# Mutating a nanobody against a bacterial isomerase

The target was 5-carboxymethyl-2-hydroxymuconate Delta-isomerase from Pseudoalteromonas.

Target sequence: MPHFILEHSANLPIETEALVSQVQQFACACGLFDPTSVKTRAVAFEHFQLGDGKQGFIHLQIHMMAGRTLEQKQMLTEGALKLLLAKVGEHFALSVHCYDLLSDIYRKN

Its site was a largely helical surface, approached by a nanobody of 118 residues.

Starting nanobody: QVQLVETGGGLVQAGGSLRLSCATSGFDFVSLRAGWYRQAPGKERELVASINLVGGIEYADSVKGRFTISRDNAKNTISLEMNSLKPDDTAVYYCNILVLLDGIENNWGQGTQVTVSS

The two are predicted to dock like this:
Amino acid sequence: MPHFILEHSANLPIETEALVSQVQQFACACGLFDPTSVKTRAVAFEHFQLGDGKQGFIHLQIHMMAGRTLEQKQMLTEGALKLLLAKVGEHFALSVHCYDLLSDIYRKN
Amino acid sequence: QVQLVETGGGLVQAGGSLRLSCATSGFDFVSLRAGWYRQAPGKERELVASINLVGGIEYADSVKGRFTISRDNAKNTISLEMNSLKPDDTAVYYCNILVLLDGIENNWGQGTQVTVSS
Repeated sequence: MPHFILEHSANLPIETEALVSQVQQFACACGLFDPTSVKTRAVAFEHFQLGDGKQGFIHLQIHMMAGRTLEQKQMLTEGALKLLLAKVGEHFALSVHCYDLLSDIYRKN
Repeated sequence: QVQLVETGGGLVQAGGSLRLSCATSGFDFVSLRAGWYRQAPGKERELVASINLVGGIEYADSVKGRFTISRDNAKNTISLEMNSLKPDDTAVYYCNILVLLDGIENNWGQGTQVTVSS
């Protein structure tokens, strides 16, 4: 059930499909999720502005069911950040954040 | 590329203890899983202990309660503390790291011999 959402500038030095695949593989192998429930996607922003002068950006949102510990969340977001850095390098502004979903208000088929 | 160096093997009497260490280096990669495997003569390589990205640990039934895996991310090391050793623990012990590069890749050290005499 986790959703991995890549928001990024339209100028990535890697094919977006490849990046989505890399994030999917990371999510499936990190040890927190049933691989069959992982959903990964990307959206490109044609128009953006960055205060730090970086070439572009990637922000990864991870929406997952509540119940993981703070340490698990830290390891997840730190690992994801290392992945993004390895794929696009230091000229991109990179950030990762995870969000708890409440089971009482989450629905799926 | 990723380099793995095992240390700490040797000859020990049954009931004794050893601590294996695996130093990792090369480049910044996401380590999805790190662990120790072993291979006795004429047998297939088998999992001994592993630790995943988020700290989940798995042990082989044969070593549970006797062996302890740990990871020090600051020193890029993975350790295996082996207590109450038995002759059946005799094997070459390999450090393993599962990394995500272009795909998921296993990386192995050269191995370190552990010999437990009765």

Numbering is sequential along each chain, with no antibody scheme applied. All structures and binding effects described here were predicted by computation, and none was measured.

At the start, the nanobody's CDR1, CDR2 and CDR3 loops all met the target's Phe26, with CDR3 also hydrogen bonding to the target's Gln22 and Lys87. Each mutant was made from the best design so far, called the current lead, and compared with it.

## V30H and L100Q

The binder's Val30 lay against the target's Phe26, Lys82 and Leu83, and its Leu100 against the target's Gln22, Gln25, Phe26 and Leu83. Against the starting design, the double mutant was predicted to be far weaker. No reliable pose emerged. Polar groups probably suited this greasy patch poorly, though the two mutations were not separated.

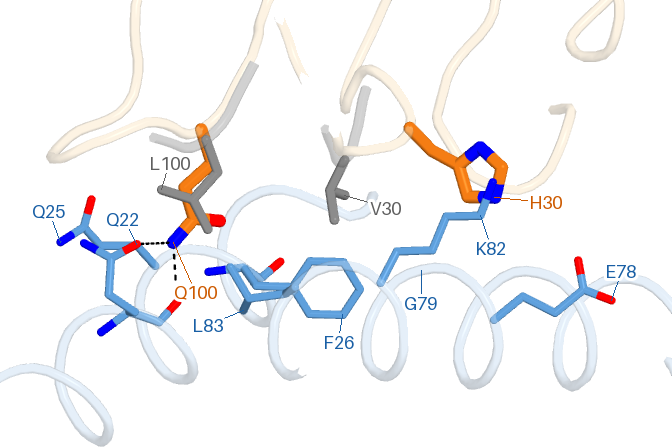
V30H and L100Q near the target's Phe26 and Leu83, with old side chains gray, new ones orange and target residues blue. The close-ups each come from a single predicted structure, whose polar contacts are dashed; the text goes by what most predictions agree on, which may be fewer bonds.

## F29G

Phe29 in CDR1 only grazed the target's Lys82. With glycine there, predicted affinity improved, and the mutant became the current lead. Gly29 itself merely brushed the target's Lys82 and Ala86, but the binder's Val30 gained the target's Gly79, and its Asp102 traded a backbone hydrogen bond to the target's Gln22 for a salt bridge with Lys87. Removing the ring may have let the loops settle differently.

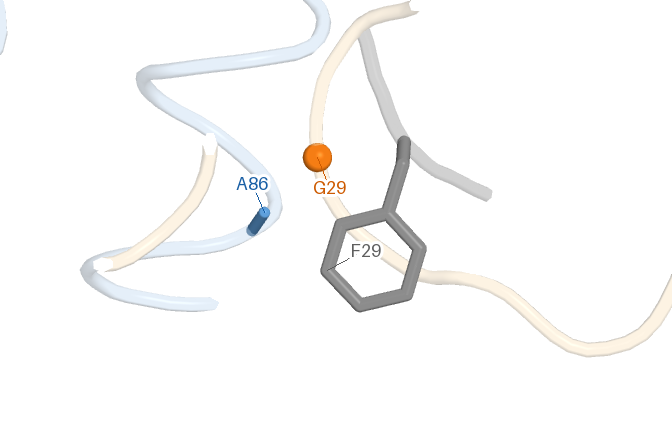
F29G beside the target's Ala86.

## V54L

Val54 in CDR2 rested on the target's Leu32. Following V54L, the target was expected to be bound far worse than by the current lead. The mutant could not be placed with confidence, which suggested little room for a longer side chain.

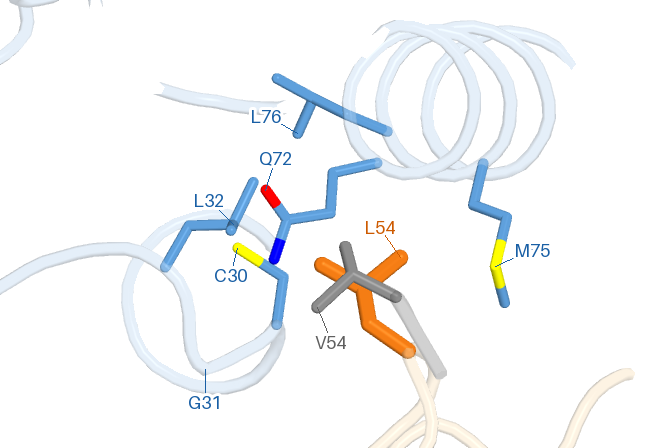
V54L near the target's Cys30, Leu32 and Leu76.

## L100R and D102K

In CDR3, Leu100 contacted the target's Gln25, Phe26 and Leu83, while Asp102 paired with the target's Lys87. Together, these mutations strongly disfavored predicted binding and left no dependable pose. Arginine would bring charge into a hydrophobic contact, and lysine would face another lysine. Either could have been responsible.

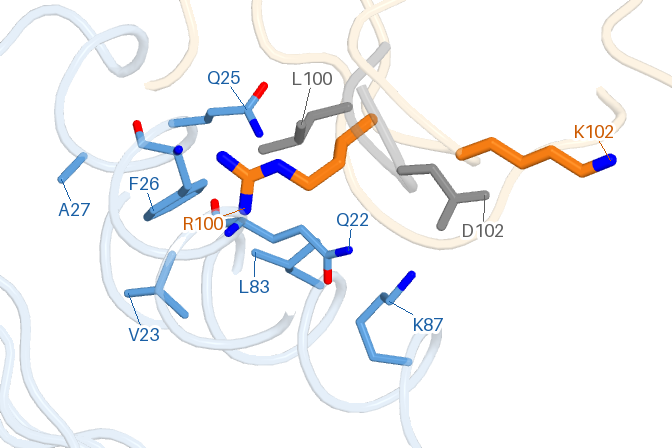
L100R and D102K laid onto the earlier pose, near the target's Phe26, Leu83 and Lys87.

## G29N, L53E, D102S and G103R

The binder's Leu53 sat on the target's Phe26 and Cys30, and its Asp102 paired with the target's Lys87. Its Gly29 and Gly103 made only glancing contacts. Introducing these mutations sharply lowered predicted affinity.

The nanobody adopted a different pose. Glu53 lay on the target's Met1 and Met65, Ser102 made a backbone hydrogen bond to the target's Gln72, Arg103 bonded to the target's backbone at Ala29 and Cys30, and Asn29 had no lasting partner. A carboxylate beside the target's Phe26 may have made the original pose unfavorable, but its effect was not isolated.

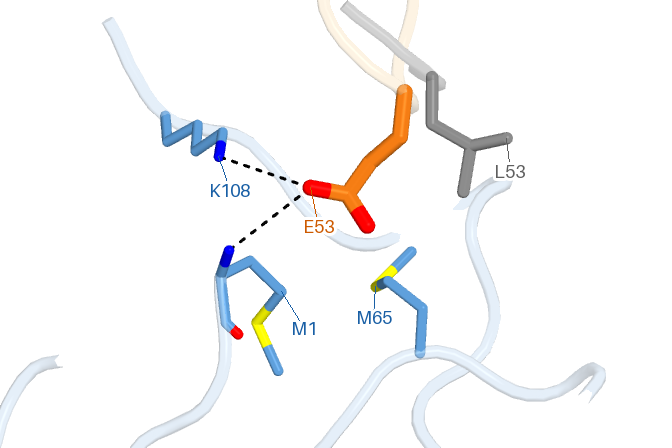
L53E near the target's Met1 and Met65, with the old binder laid onto the new pose.

## L32Q and N52F

The binder's Leu32 touched the target's Phe26 and Ala29, while its Asn52 skimmed the target's Cys30 and Gly31. Relative to the current lead, modelled binding was far weaker, and the pose was uncertain. Lost hydrophobic contact at position 32 and added bulk at 52 were both plausible causes.

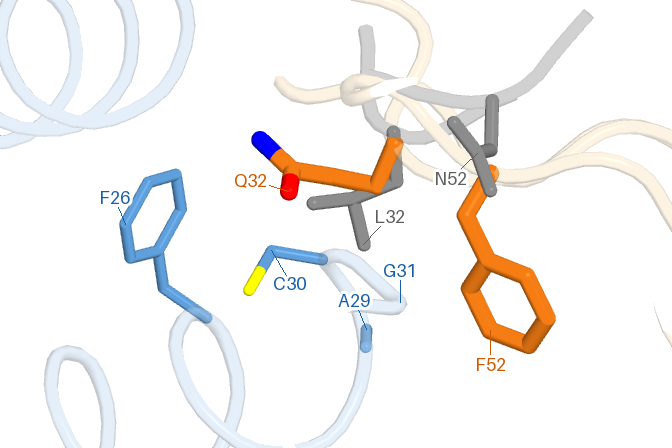
L32Q and N52F near the target's Phe26, Ala29, Cys30 and Gly31.

## L101F

Leu101 in CDR3 leaned on the target's Ala86. With phenylalanine, predicted affinity improved, and this mutant became the current lead. Phe101 kept that contact, extended onto the target's Lys87 and made a backbone hydrogen bond to it. Lysine has a long hydrocarbon stem, which probably gave the broad ring a useful surface to cover.

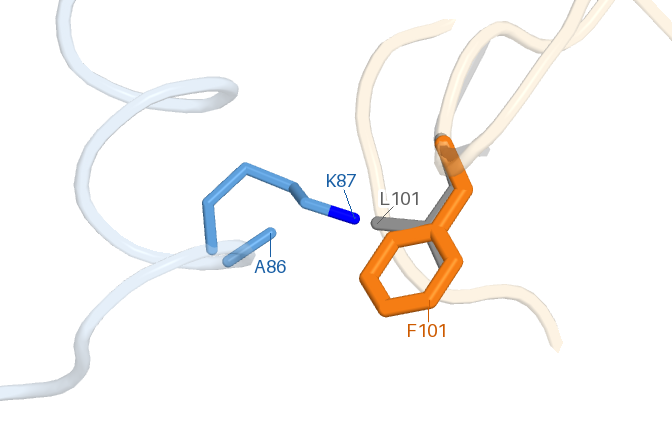
L101F beside the target's Ala86 and Lys87.

## D102T

The binder's Asp102 formed the salt bridge to the target's Lys87. Following D102T, the target was expected to be bound about as well as before, and the lead was unchanged. Thr102 only brushed the target's Gln22, Gln25 and Lys87. The bridge apparently contributed little here, as is common when water competes for both charges.

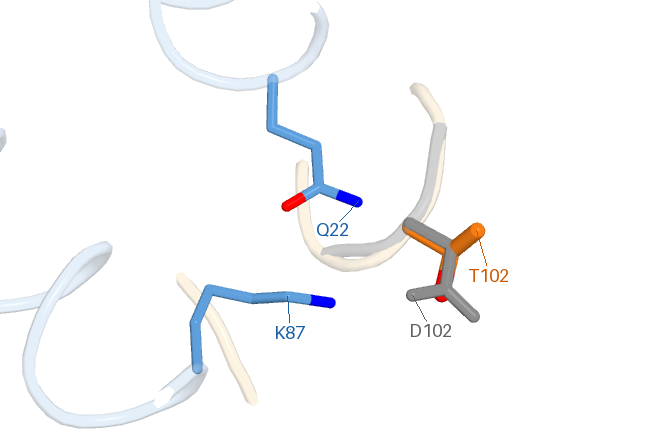
D102T near the target's Gln22 and Lys87.

## V54M

The binder's Val54 now contacted the target's Leu32, Gln72 and Leu76. Methionine at this position strongly disfavored predicted binding. Met54 did reach the target's Cys30, Leu32, Met75 and Leu76, so the contacts alone did not explain the loss. As with leucine, the extra length may have been hard to accommodate.

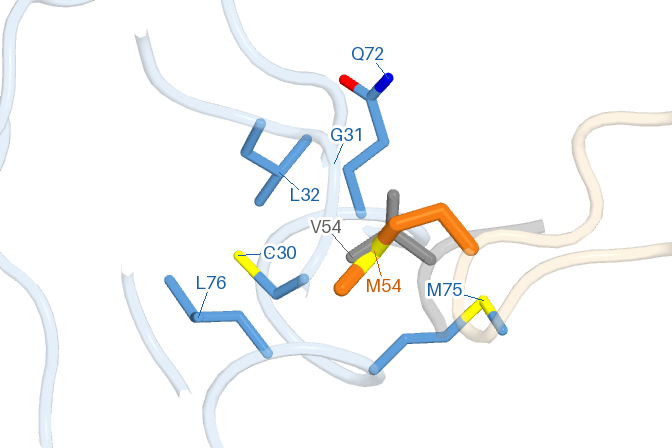
V54M among the target's Cys30, Leu32, Met75 and Leu76.

## L32F

The binder's Leu32 lay against the target's Phe26 and Ala29. Introducing L32F greatly lowered predicted affinity, with no trustworthy pose. Since phenylalanine is also hydrophobic, the likely problem was the shape of its rigid ring.

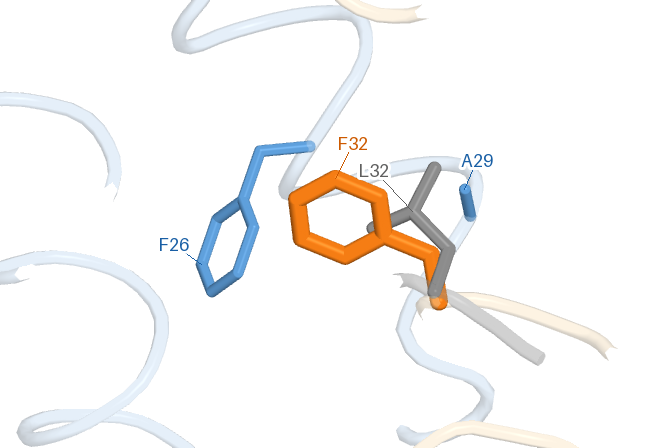
L32F beside the target's Phe26 and Ala29.

## L32M and L53Y

The binder's Leu32 and Leu53 both touched the target's Phe26, the former also meeting Ala29 and the latter Cys30. Against the current lead, the mutant was predicted to be stronger, and both mutations were carried forward.

Met32 added the target's Cys30. Tyr53 kept the old contacts, spread onto the target's Met75 and Gly79, and hydrogen bonded to their backbone. The binder's Val54 gained packing and a backbone-to-backbone hydrogen bond with the target's Cys30, while its Val30 gained the target's Lys82 but lost Phe26 and Gly79. Methionine's flexibility and tyrosine's hydroxyl-tipped ring may both have helped, but neither was tested alone.

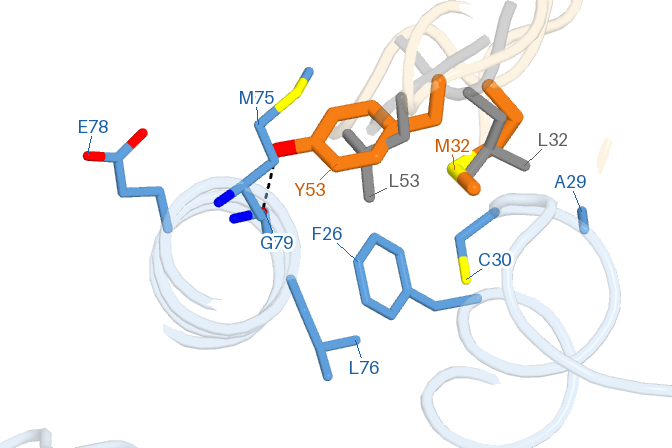
L32M and L53Y near the target's Phe26, Cys30, Met75 and Gly79.

## A34M, L98E, G103V and N106E

The binder's Gly103 grazed the target's Gln25, and its Ala34, Leu98 and Asn106 had no persistent target contact. Predicted affinity improved, and the mutant became the current lead with all four mutations.

The new residues touched the target no more than the old ones had. Elsewhere, the binder's Val30 regained the target's Phe26, and a backbone hydrogen bond from its Asp102 moved from the target's Gln22 to Gln25. The benefit was presumably indirect and could not be assigned to one mutation.

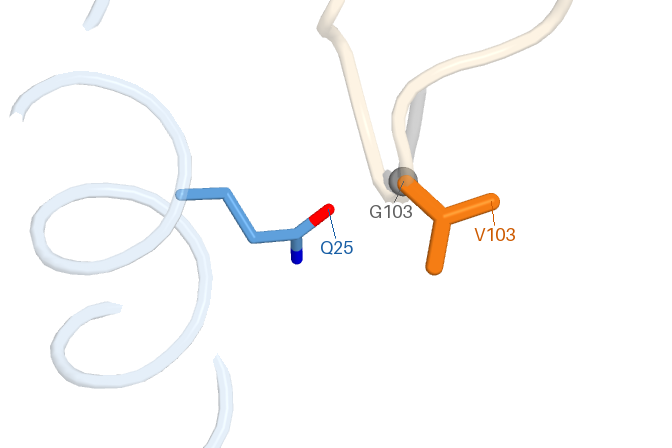
G103V beside the target's Gln25.

## N52G, Y53H, L100W and I104V

The binder's Tyr53 and Leu100 both pressed on the target's Phe26. Its Asn52 skimmed the target's Cys30 and Gly31, and its Ile104 made a backbone hydrogen bond to the target's Gln25. Following these mutations, the target was expected to be bound far worse. No convincing pose remained. Histidine's shorter reach and tryptophan's bulk were possible causes.

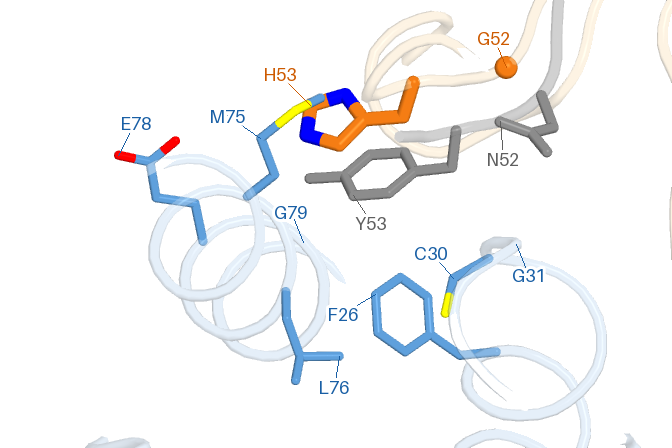
Y53H and N52G laid onto the earlier pose, near the target's Phe26, Cys30 and Met75.

## L100Y

The binder's Leu100 nestled against the target's Gln25, Phe26 and Leu83. Tyrosine there strongly disfavored predicted binding, and the mutant had no well-defined pose. A long, flat side chain with a polar tip probably fitted poorly where leucine had sat.

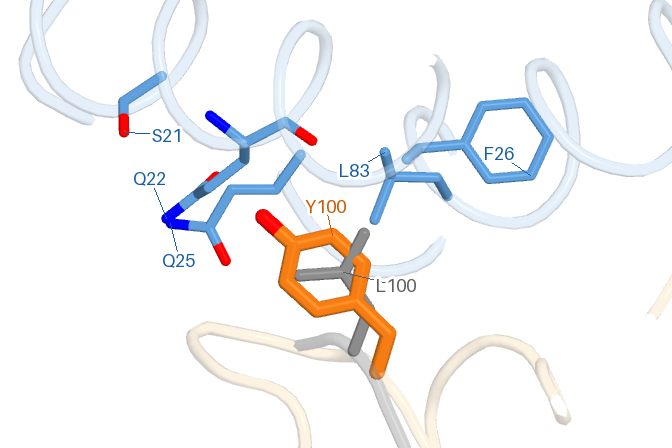
L100Y near the target's Gln25, Phe26 and Leu83.

## V30L, N52T, Y53A and D102T

The binder's Val30 touched the target's Phe26, Lys82 and Leu83, and its Tyr53 spanned the target's Phe26, Cys30, Met75 and Gly79. Its Asn52 made only light contact, while its Asp102 bonded to the target's Gln25 and Lys87. Introducing these mutations steeply lowered predicted affinity and left the pose unresolved. Because D102T had been tolerated earlier, suspicion fell on the others, especially the loss of the tyrosine ring.

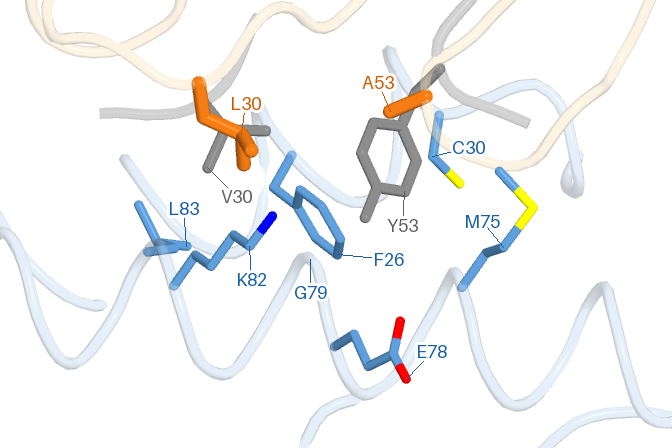
V30L and Y53A near the target's Phe26, Met75 and Leu83.

## G56N

Gly56 in CDR2 had no regular contact with the target. The mutant and the current lead were predicted to be roughly equivalent, so glycine stayed. Asn56 just reached the target's Gly31, probably too peripheral a contact to matter.

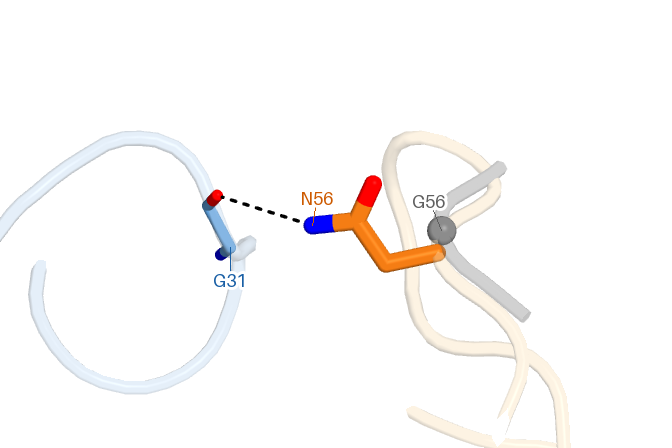
G56N beside the target's Gly31.

## Y53T and D102S

The binder's Tyr53 bonded to the target's backbone at Met75 and Gly79, and its Asp102 to the target's Gln25 and Lys87. Predicted affinity was greatly diminished, and no credible pose was found. Threonine has a hydroxyl but lacks tyrosine's reach and surface, a likely cause, although D102S may have contributed.

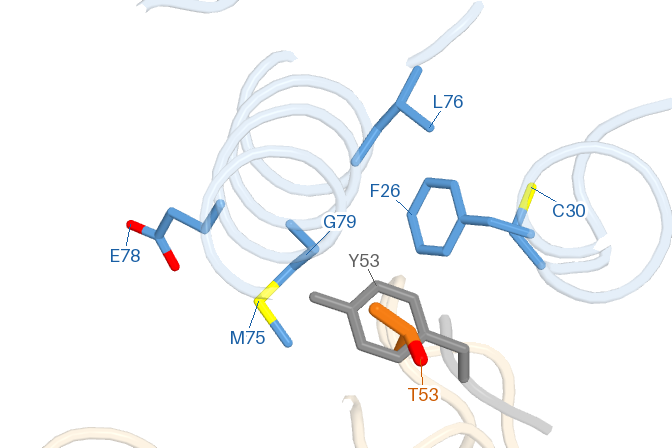
Y53T near the target's Phe26, Met75 and Gly79.

## L100T

The binder's Leu100 joined the target's Gln25, Phe26 and Leu83. Following L100T, the target was expected to be bound far worse. Of these, Thr100 retained only Phe26. The binder's Phe101 gained the target's Leu83 but lost its hydrogen bond to Lys87, and its Asp102 lost both hydrogen bond and salt bridge. Leucine thus appeared to fill its space and also to position the rest of CDR3.

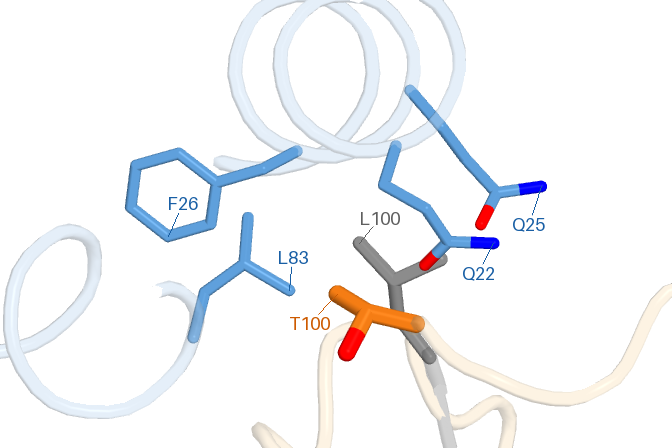
L100T near the target's Gln25, Phe26 and Leu83.

## V30I, Y53W, V54A and D102L

The binder's Val30 and Tyr53 flanked the target's Phe26, its Val54 lay along the target's Cys30, Gly31 and Leu32, and its Asp102 paired with the target's Lys87. These mutations disfavored predicted binding, and the lead stood.

Ile30 added the target's Gly79, but Trp53 lost the hydrogen bond to that residue. Ala54 no longer packed against the target's Cys30, and Leu102 could form no salt bridge. The binder's Leu100 and Phe101 also lost packing. Several small losses may have added up.

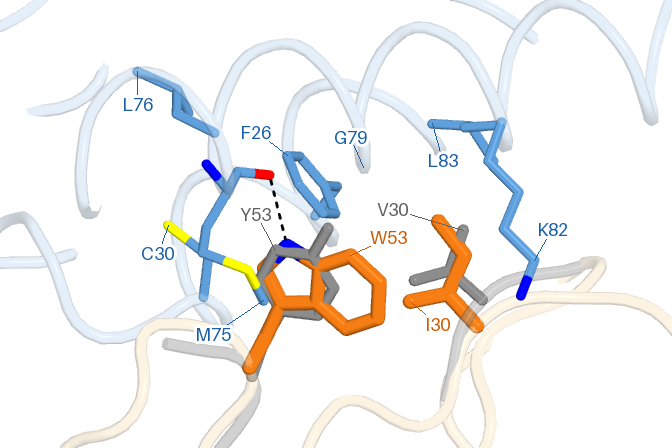
V30I and Y53W near the target's Phe26, Met75, Gly79 and Leu83.

## What the predictions favor

The best design carried F29G, L32M, A34M, L53Y, L98E, L101F, G103V and N106E. It was predicted to bind far better than the starting nanobody, with a confidently modelled interface.

Final nanobody: QVQLVETGGGLVQAGGSLRLSCATSGFDGVSMRMGWYRQAPGKERELVASINYVGGIEYADSVKGRFTISRDNAKNTISLEMNSLKPDDTAVYYCNIEVLFDVIEENWGQGTQVTVSS

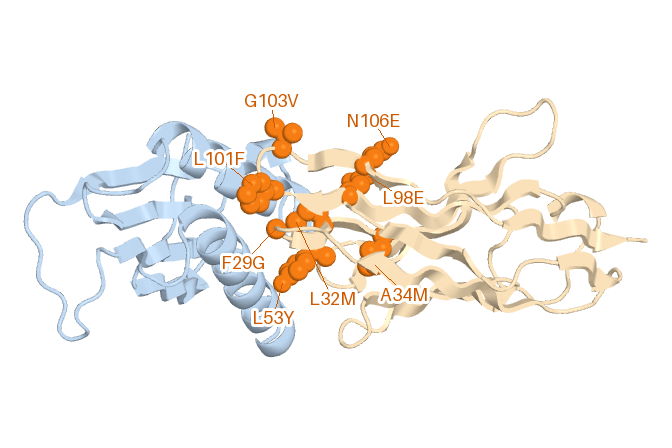
The whole final complex, with the target pale blue, the binder pale orange and side chains that differ from the start as orange spheres.

The predictions favor a close-fitting hydrophobic cluster around the target's Phe26, formed by the binder's Val30, Met32, Tyr53 and Leu100. Position 100 appears to need leucine's size and character, since every mutant that replaced it fared far worse. Position 53 suits an aromatic ring that can also hydrogen bond to the target's backbone, while position 32 suits a flexible, nonpolar chain.

Around that core, the predictions favor compact valine at binder position 54, glycine at 29, and phenylalanine at 101 against the target's Ala86 and Lys87. The binder's Asp102 and Ile104 supply backbone hydrogen bonds to the target's Gln25, but the salt bridge from Asp102 seemed dispensable when tested alone, and position 56 tolerated asparagine. They argue against polar or charged replacements within the cluster, rings at 32 or 100, short side chains at 53 and longer ones at 54.